# An antibody at a strand and helix of a heavy metal-binding domain

A histidine sits on an exposed strand of the target, where an antibody's CDR-H3 loop pairs with it backbone to backbone. Beside it runs a helix bearing several acidic side chains. The target is a heavy metal-binding domain-containing protein from Alphaproteobacteria, and the binder is an antibody Fv.

Target sequence: MALIATGNINYPYEVLGVVHATVSRTPTAGGCGNSGGLPIQEAYEEVTQALYDAALASGGDGVIHVGYDYRMSSANLGCNNTQPVFEVYGWGTAIRTTG

Starting design: VH: EVQLVESGGGLVQPGGSLRLSCAASGFWFSSSLMNWVRQAPGKGLEWVGEINKEARGYTTHYAESVKGRFTISRDDSKNSLYLQMNSLKTEDTAVYYCARLGLRVKVFGLPNGYKPPWGQGTTVTVSS VL: DIVMTQTPLSLSVTPGQPASISCKSSQSLLDGIGYSLLNWVLQKPGQSPQRLIYEASDRDSGVPDRFSGSGSGTDFTLKISRVEAEDVGVYYCMQDYGLPTFGQGTKLEIK

Structure prediction before any mutation:
Amino acid sequence: MALIATGNINYPYEVLGVVHATVSRTPTAGGCGNSGGLPIQEAYEEVTQALYDAALASGGDGVIHVGYDYRMSSANLGCNNTQPVFEVYGWGTAIRTTG
Amino acid sequence: EVQLVESGGGLVQPGGSLRLSCAASGFWFSSSLMNWVRQAPGKGLEWVGEINKEARGYTTHYAESVKGRFTISRDDSKNSLYLQMNSLKTEDTAVYYCARLGLRVKVFGLPNGYKPPWGQGTTVTVSS
Amino acid sequence: DIVMTQTPLSLSVTPGQPASISCKSSQSLLDGIGYSLLNWVLQKPGQSPQRLIYEASDRDSGVPDRFSGSGSGTDFTLKISRVEAEDVGVYYCMQDYGLPTFGQGTKLEIK
């Protein structure tokens, strides 16, 4: 199971540093929407995976103090439609457990 | 670090069956949509199919050229991806790659080589 | 299926000179927020493919800045500002707007 936590953990570790990830998606494919849109849940999942993968790529085995933010704006999608656009931003502390 | 390693290729007669495996490490395999891509000798790349993660119901999609004959599966406890190939044809002769496609998440902070992995490939030869 | 058409299919370039590869899709690859879901993939001789560029113009980690992608919607271009010997191989455009499809490939050689 991947070691991912929104707070601290009760196990010794070394801090490797901060990782960040971001994705921009529409919440729906409405109107002239396309397969490029994702539910906001999938955007959070992709960001979370990217944080963890980046921690592993840096020699860690987990990410803690994970946090997220998002913002929403509007985009003209053609077909005279304006759709919400969201950007999900995540961060965390990459760690290597010691034990 | 990040690795995908295919195995199970070999020589098989038309109409035969073969099962390919792909071992993953160094990334969160169980949260990843995974793909098979093939390349016939002297030809270009051809997408074969995909399998989504458990949270998306392990949904699969296939290229028309293999639909009904090939089945993609995964075992997340073993970080493994599989391709079951049945009713093989000479046209299926190719190097088969497992890969992550379509990564669009921007990553920064710690130095990292975050990019979509491809395996080394395994060769399938279908001939009499 | 979305058809991807590359031109030229073969390109022979003197070292240090620029190269340009075109890719056209049978339908728009724009997502709902203006990203074109077009990738460039390089397969060097005897090696596995590796992605160079995603979303038409974003370079992956470790890709030299002499590689640049441009275009939107249906028409895309990969440029190499100064071709080096290590750039030889086959270049594919690939869309992931729908189920993935690849162009035919462009073989780059040094003359």
């Amino acid at each position: 199971m991947a070691l991912i936590a929104t707070g601290n953990i009760n196990y010794p570790y070394e801090v490797l540093g901060v990782v960040h990830a971001t994705v921009s998606r529409t919440p729906t494919a409405g109107g002239c929407g396309n397969s490029g849109g994702l539910p906001i849940q999938e955007a959070y999942e992709e960001v979370t995976q990217a944080l963890y993968d980046a921690a592993l790529a840096s020699g860690g085995d987990g990410v803690i103090h994970v946090g997220y933010d998002y913002r929403m704006s509007s985009a003209n999608l053609g077909c005279n439609n304006t759709q919400p656009v969201f950007e999900v931003y995540g961060w965390g502390t990459a760690i290597r457990t010691t034990g | 670090e990040v690795q995908l390693v295919e195995s199970g290729g070999g020589l098989v007669q038309p109409g035969g069956s073969l099962r390919l495996s792909c071992a993953a490490s160094g990334f969160w395999f169980s949260s990843s949509l995974m793909n098979w891509v093939r390349q016939a000798p002297g030809k270009g790349l051809e997408w074969v199919g995909e399998i989504n993660k458990e949270a998306r119901g392990y949904t699969t999609h296939y290229a028309e050229s293999v639909k009904g004959r090939f089945t993609i599966s995964r075992d997340d406890s073993k970080n493994s991806l599989y391709l079951q190939m049945n009713s093989l044809k000479t046209e299926d002769t190719a190097v088969y790659y497992c890969a992550r496609l379509g990564l669009r998440v921007k990553v920064f902070g710690l130095p990292n080589g975050y990019k979509p992995p491809w395996g080394q490939g395994t060769t399938v030869t279908v001939s009499s | 299926d979305i058809v991807m058409t590359q031109t030229p299919l073969s390109l022979s370039v003197t070292p240090g000179q620029p190269a340009s590869i075109s890719c056209k899709s049978s339908q728009s690859l724009l997502d709902g927020i203006g990203y074109s879901l077009l990738n460039w993939v390089l397969q060097k001789p005897g090696q596995s493919p590796q992605r160079l560029i995603y979303e038409a113009s974003d370079r992956d980690s470790g890709v030299p800045d002499r590689f640049s992608g441009s275009g939107s919607g249906t028409d895309f271009t990969l440029k190499i500002s100064r071709v080096e010997a290590e750039d030889v191989g086959v270049y594919y455009c690939m869309q992931d707007y729908g189920l993935p499809t690849f162009g035919q490939g462009t073989k780059l050689e040094i003359k």

All structures and outcomes here are a model's predictions, plausible but untested by experiment. H: and L: mark the antibody's heavy and light chains, target residues have no prefix, and numbering is sequential along each chain. Each candidate is made from the running best and compared with it, and only improvements are carried forward.

## CDR-H3 and the target's strand

What happens with R to H at position H:104, L to I at L:37 and Y to V at L:97?

Predicted affinity is about unchanged, so the start remains the running best. In CDR-H3, histidine still rests against target R25, replacing a like-charge pairing with a hydrogen bond. L:I37 only grazes R25, while L:V97 loses the tyrosine's contact with N34. Gain and loss may cancel.

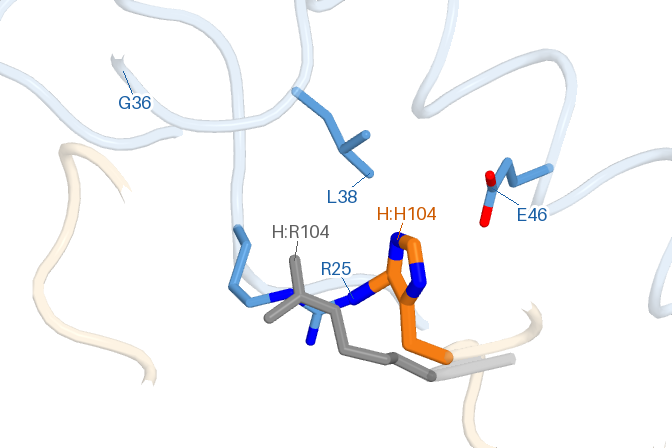
R to H at H:104 near target R25 and E46, with the old side chain gray, the new one orange and target residues blue. In every panel, a dashed line is a polar contact in that particular model; the text counts only contacts that most of the models share.

How does F to Y at position H:108 fare?

Predicted affinity rises, and this becomes the running best. The tyrosine keeps the backbone hydrogen bond and packing with target H20, and also reaches T22. Its hydroxyl probably suits this polar face of the strand.

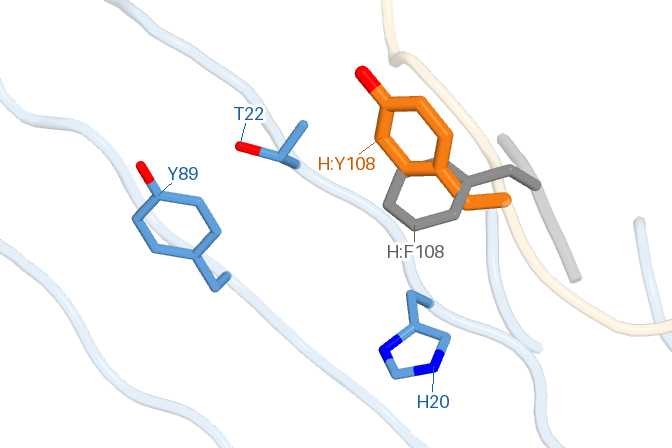
F to Y at H:108, beside target H20 and T22.

What follows from G to R at position H:26, R to G at H:104 and L to I at H:110?

This is a much poorer predicted binder. H:R26 in CDR-H1 gains a hydrogen bond to the backbone of target L56, and H:I110 keeps most of leucine's contacts. Glycine gives up the packing against R25, which now forms a salt bridge with L:E55. That lost packing may contribute, but the mutations are not separated here.

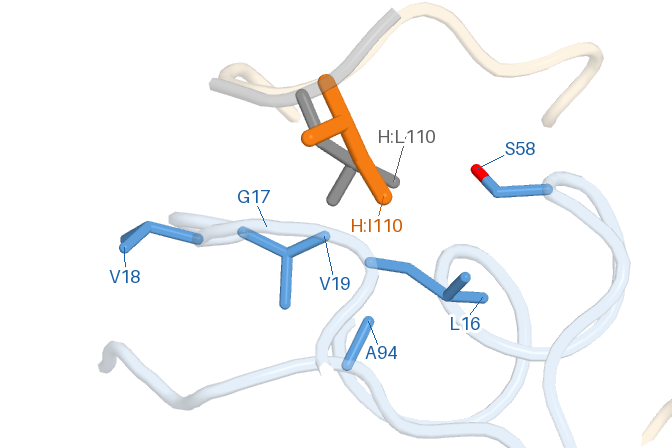
L to I at H:110, among target L16, V18, V19 and S58.

## CDR-H2 and the light-chain loops

What comes of R to D at position H:56, G to T at L:32 and I to V at L:33?

Predicted affinity falls sharply. CDR-H2 loses the arginine's salt bridge to target E42, and aspartate is plausibly repelled by the acidic helix. In CDR-L1, threonine picks up A29, but the smaller valine loses S24 and V85. Either loop could account for the drop.

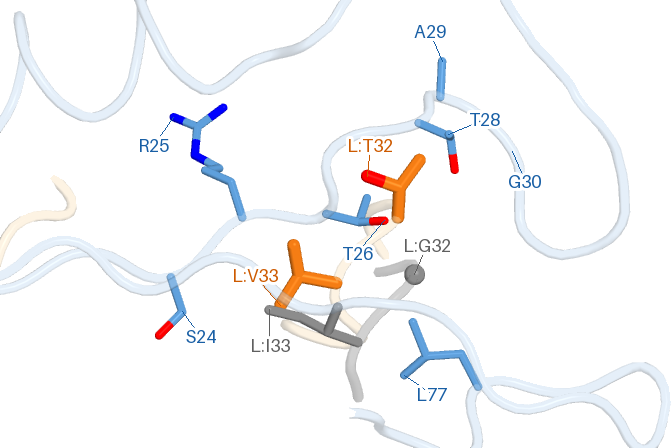
I to V at L:33 and G to T at L:32, near target R25, T26 and A29.

Does Y to L at position L:97 matter?

It is computed to be about neutral. The CDR-L3 tyrosine lies against target N34 and hydrogen-bonds to its backbone, whereas leucine merely brushes S35. Contacts with this glycine-rich loop appear to be worth little.

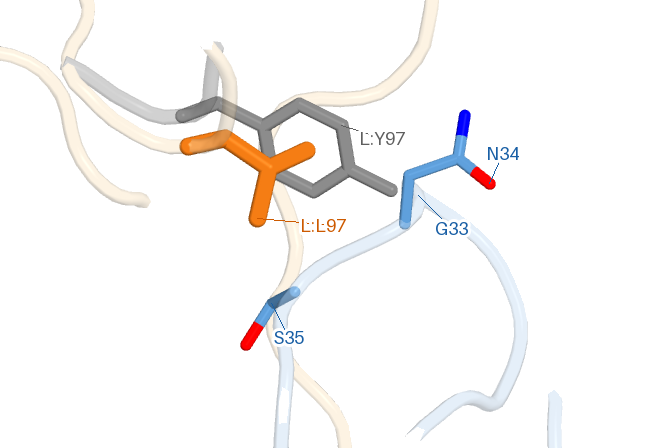
Y to L at L:97, beside target G33, N34 and S35.

## Between the strand and the helix

What do F to K at position H:27, L to Y at H:110 and Y to Q at H:114 do together?

They are computed to be strongly unfavorable. Beforehand, H:L110 nestles against target G17, V18, V19 and S58, H:Y114 covers D53 and A57, and H:F27 skims the helix. The model cannot place the mutant reliably, so crowding by the larger tyrosine is only a guess.

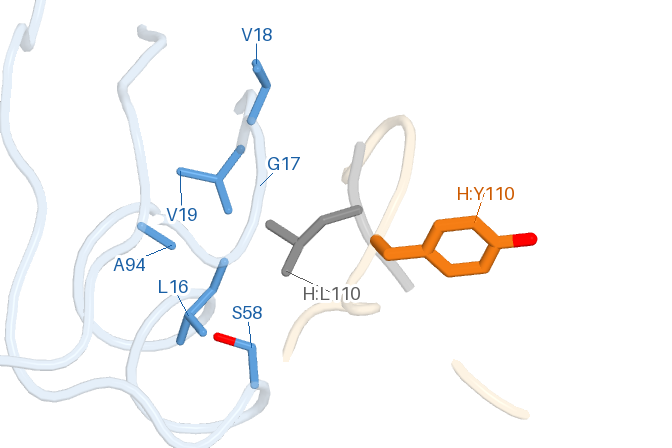
L to Y at H:110, with target G17, V19 and S58.

What is the effect of V to L at position H:107?

Predicted affinity falls steeply. This CDR-H3 valine only lightly touches target H20 and A21 on the strand and A50 and A54 on the helix, yet with leucine the complex becomes uncertain. The space between them may be too tight for a longer side chain.

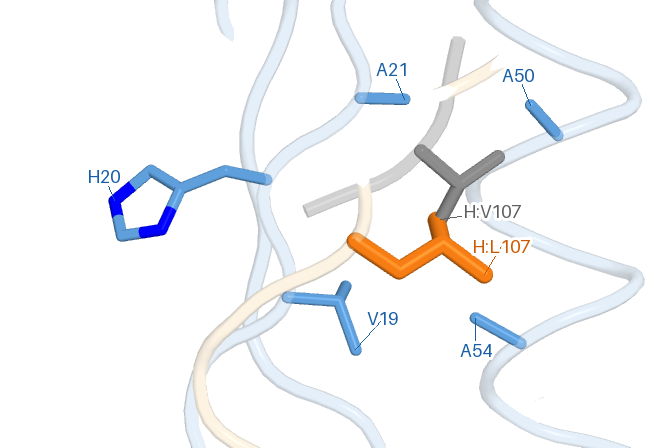
V to L at H:107, amid target H20, A21, A50 and A54.

How do F to H at position H:27, K to H at H:106 and L to V at H:110 compare with the running best?

They make a far poorer predicted binder. H:K106 and H:L110 normally pair with the backbone of target T22 and V18, while H:F27 lies near D53 and L56. Valine might underfill leucine's site, but there is no dependable structure to show it.

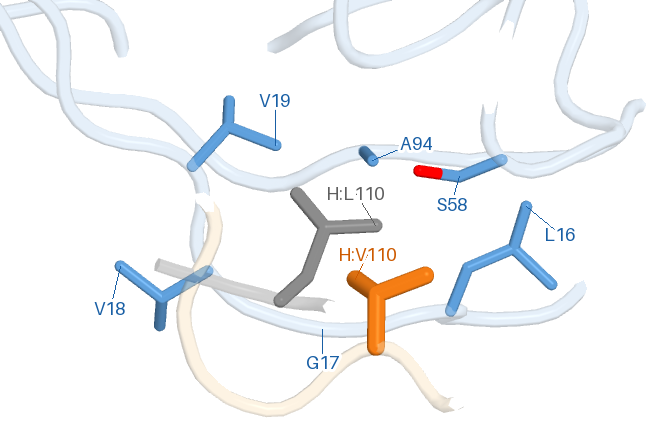
L to V at H:110, near target V18, V19 and S58.

What about Y to W at position H:114?

The mutation is computed to be very unfavorable. Tryptophan lies on target D53 and A57 just as tyrosine does, so its contacts do not explain the result. Elsewhere H:S31 loses its packing on Q49 and other contacts form, suggesting that the larger ring shifts the antibody.

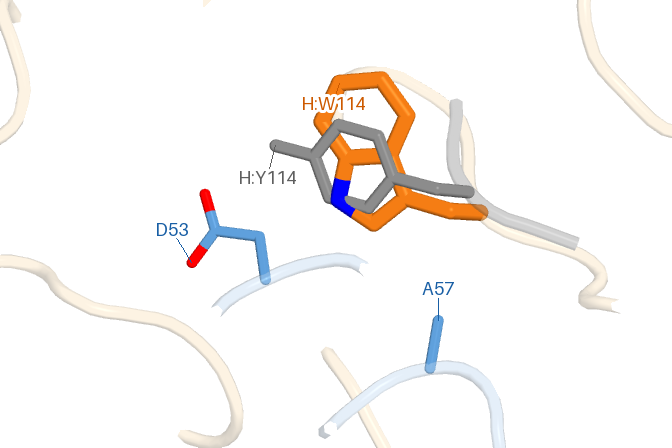
Y to W at H:114, against target D53 and A57.

Where do R to G at position H:56, L to I at H:110 and Y to R at H:114 lead?

Predicted affinity falls a long way. Glycine cannot form the salt bridge to target E42, isoleucine changes the branching beside V19, and arginine replaces the ring on the helix. The resulting placement is too uncertain to apportion blame.

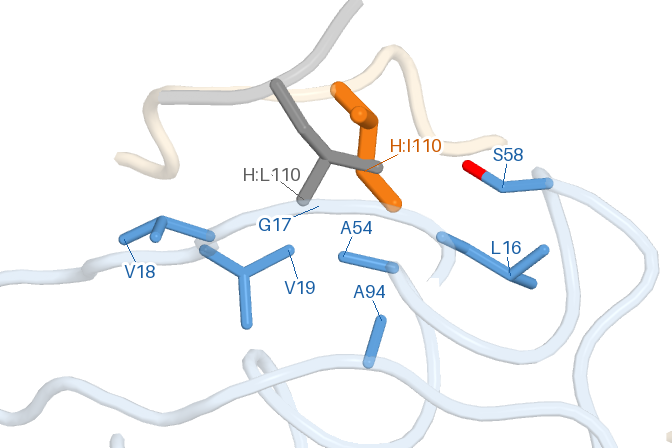
L to I at H:110, with target V19, A54 and S58.

## CDR-H1 and CDR-L1

What results from S to P at position H:31, L to N at L:30 and Y to K at L:35?

This is a better predicted binder, and all three mutations join H:Y108 in the running best. Proline keeps serine's contact with target Q49 and adds E45, while H:K53 gains a salt bridge to E42. Its ring may steady CDR-H1 against the helix.

In CDR-L1, L:N30 grazes G33 where leucine grazed N34, L:K35 drops a faint contact with S24, and neighboring L:I33 loses S24 and T26. No single mutation can be credited.

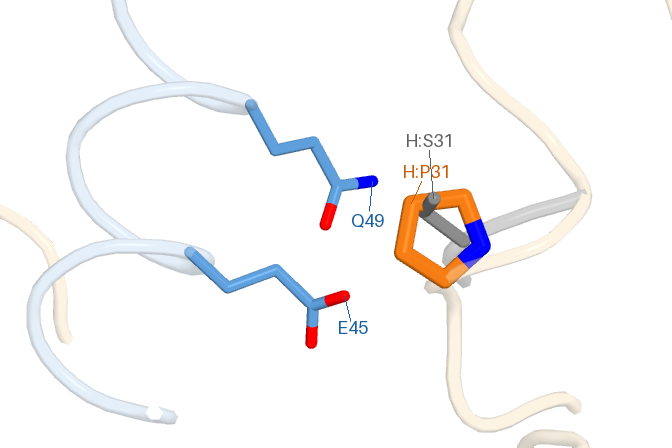
S to P at H:31, beside target E45 and Q49.

## Along the CDR-H3 loop

How does a candidate with V to I at position H:105, K to Y at H:106 and V to Y at H:107 perform?

It is computed to be highly unfavorable. H:V105 ordinarily fits against target V23, E46 and A50, and H:K106 pairs with T22. No trustworthy complex emerges with the bulkier set, consistent with the tight space inferred at H:107.

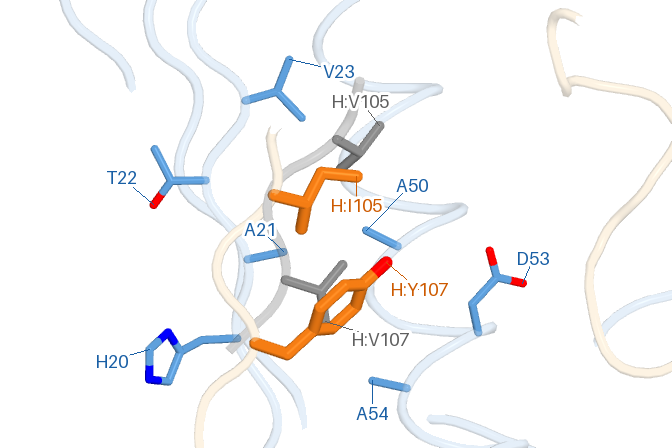
V to I at H:105 and V to Y at H:107, near target A21, V23, A50 and A54.

And K to V at position H:106, G to A at H:113 and Y to F at H:114?

Predicted affinity falls greatly. The original residues meet target T22, A57 and D53 respectively, the glycine only faintly, and the new contacts cannot be assigned reliably. Alanine might restrict a bend that glycine allows, though the lost lysine or hydroxyl could also matter.

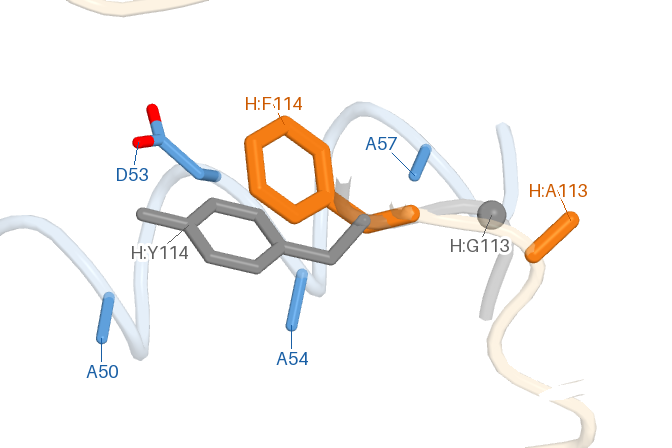
Y to F at H:114 and G to A at H:113, by target D53 and A57.

## The rim of the interface

What does Y to L at position L:97 do in the current running best?

Predicted affinity again holds about level, and tyrosine stays. Here the tyrosine hydrogen-bonds to the backbone of target G33 and leans on S35, while leucine just skims N34 and S35. The ring again seems dispensable.

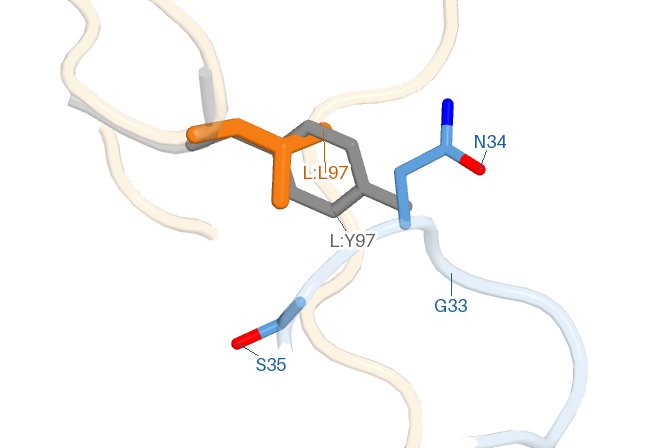
Y to L at L:97, along target G33, N34 and S35.

What happens with R to G at position H:104 alone?

The candidate is a poorer predicted binder. Glycine removes the like charge beside target R25, but also the packing against it, leaving only glancing contacts with V23, R25 and E46. That packing, or the firmer backbone of a non-glycine residue, seems to outweigh the repulsion.

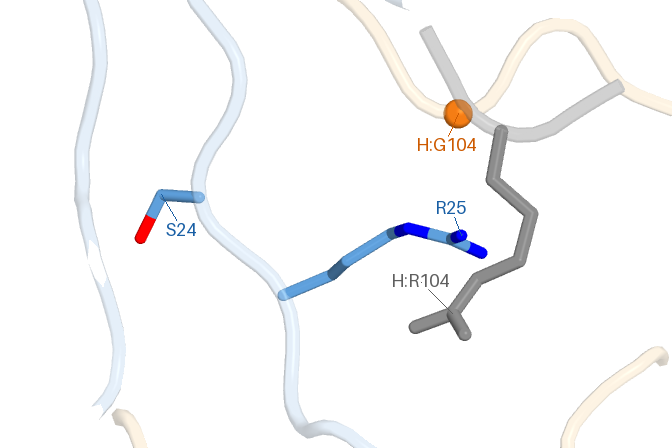
R to G at H:104, next to target S24 and R25.

How do W to N at position H:28, R to K at H:56 and V to K at H:107 turn out?

They are computed to be markedly unfavorable. H:W28 in CDR-H1 spans target A2, I4, Q49 and Y52, a surface asparagine could hardly cover. H:K56 retains a charge suited to E42, but H:K107 brings length and charge to a largely nonpolar gap. These explanations are tentative, since the model settles on no clear arrangement.

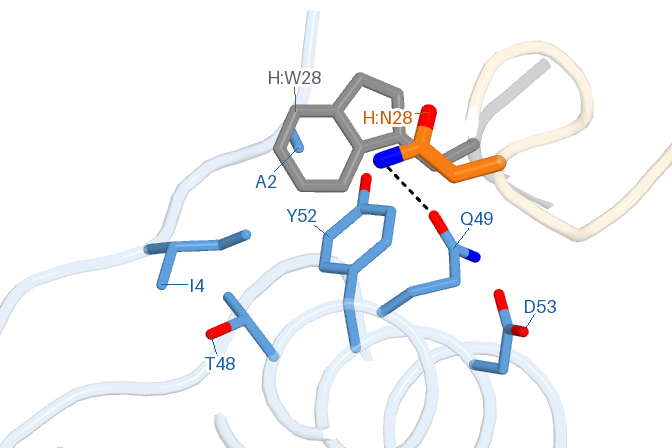
W to N at H:28, among target A2, I4, Q49 and Y52.

## The whole interface

The best design carries F to Y at H:108, S to P at H:31, L to N at L:30 and Y to K at L:35. It is a far better predicted binder than the start, with a confidently modelled interface.

Final design: VH: EVQLVESGGGLVQPGGSLRLSCAASGFWFSPSLMNWVRQAPGKGLEWVGEINKEARGYTTHYAESVKGRFTISRDDSKNSLYLQMNSLKTEDTAVYYCARLGLRVKVYGLPNGYKPPWGQGTTVTVSS VL: DIVMTQTPLSLSVTPGQPASISCKSSQSLNDGIGKSLLNWVLQKPGQSPQRLIYEASDRDSGVPDRFSGSGSGTDFTLKISRVEAEDVGVYYCMQDYGLPTFGQGTKLEIK

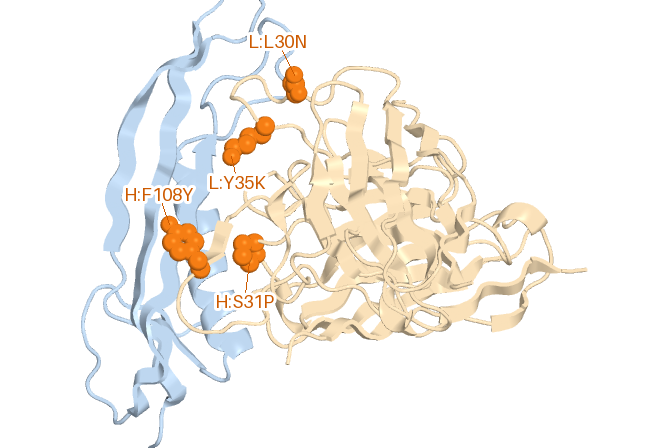
The final complex, with the target pale blue, the binder pale orange and side chains that differ from the start as orange spheres.

The predictions favor a CDR-H3 that pairs with the target's strand through the backbone of H:106, H:108 and H:110. They prefer tyrosine to phenylalanine at H:108, compact valine at H:107, tyrosine to tryptophan at H:114, and a side chain at H:104 that can pack against R25. Aliphatic H:V105 and H:L110 look worth keeping, although they change only alongside other mutations.

On the helix, the favored design sets aromatic H:W28 and compact H:P31 against Q49, and meets E42, E45 and D53 with positive H:K53, H:R56 and H:R100. L:97 tolerates leucine. The predictions argue against extra bulk at H:107 or H:114, glycine at H:104 and, less certainly, losing the positive charge at H:56.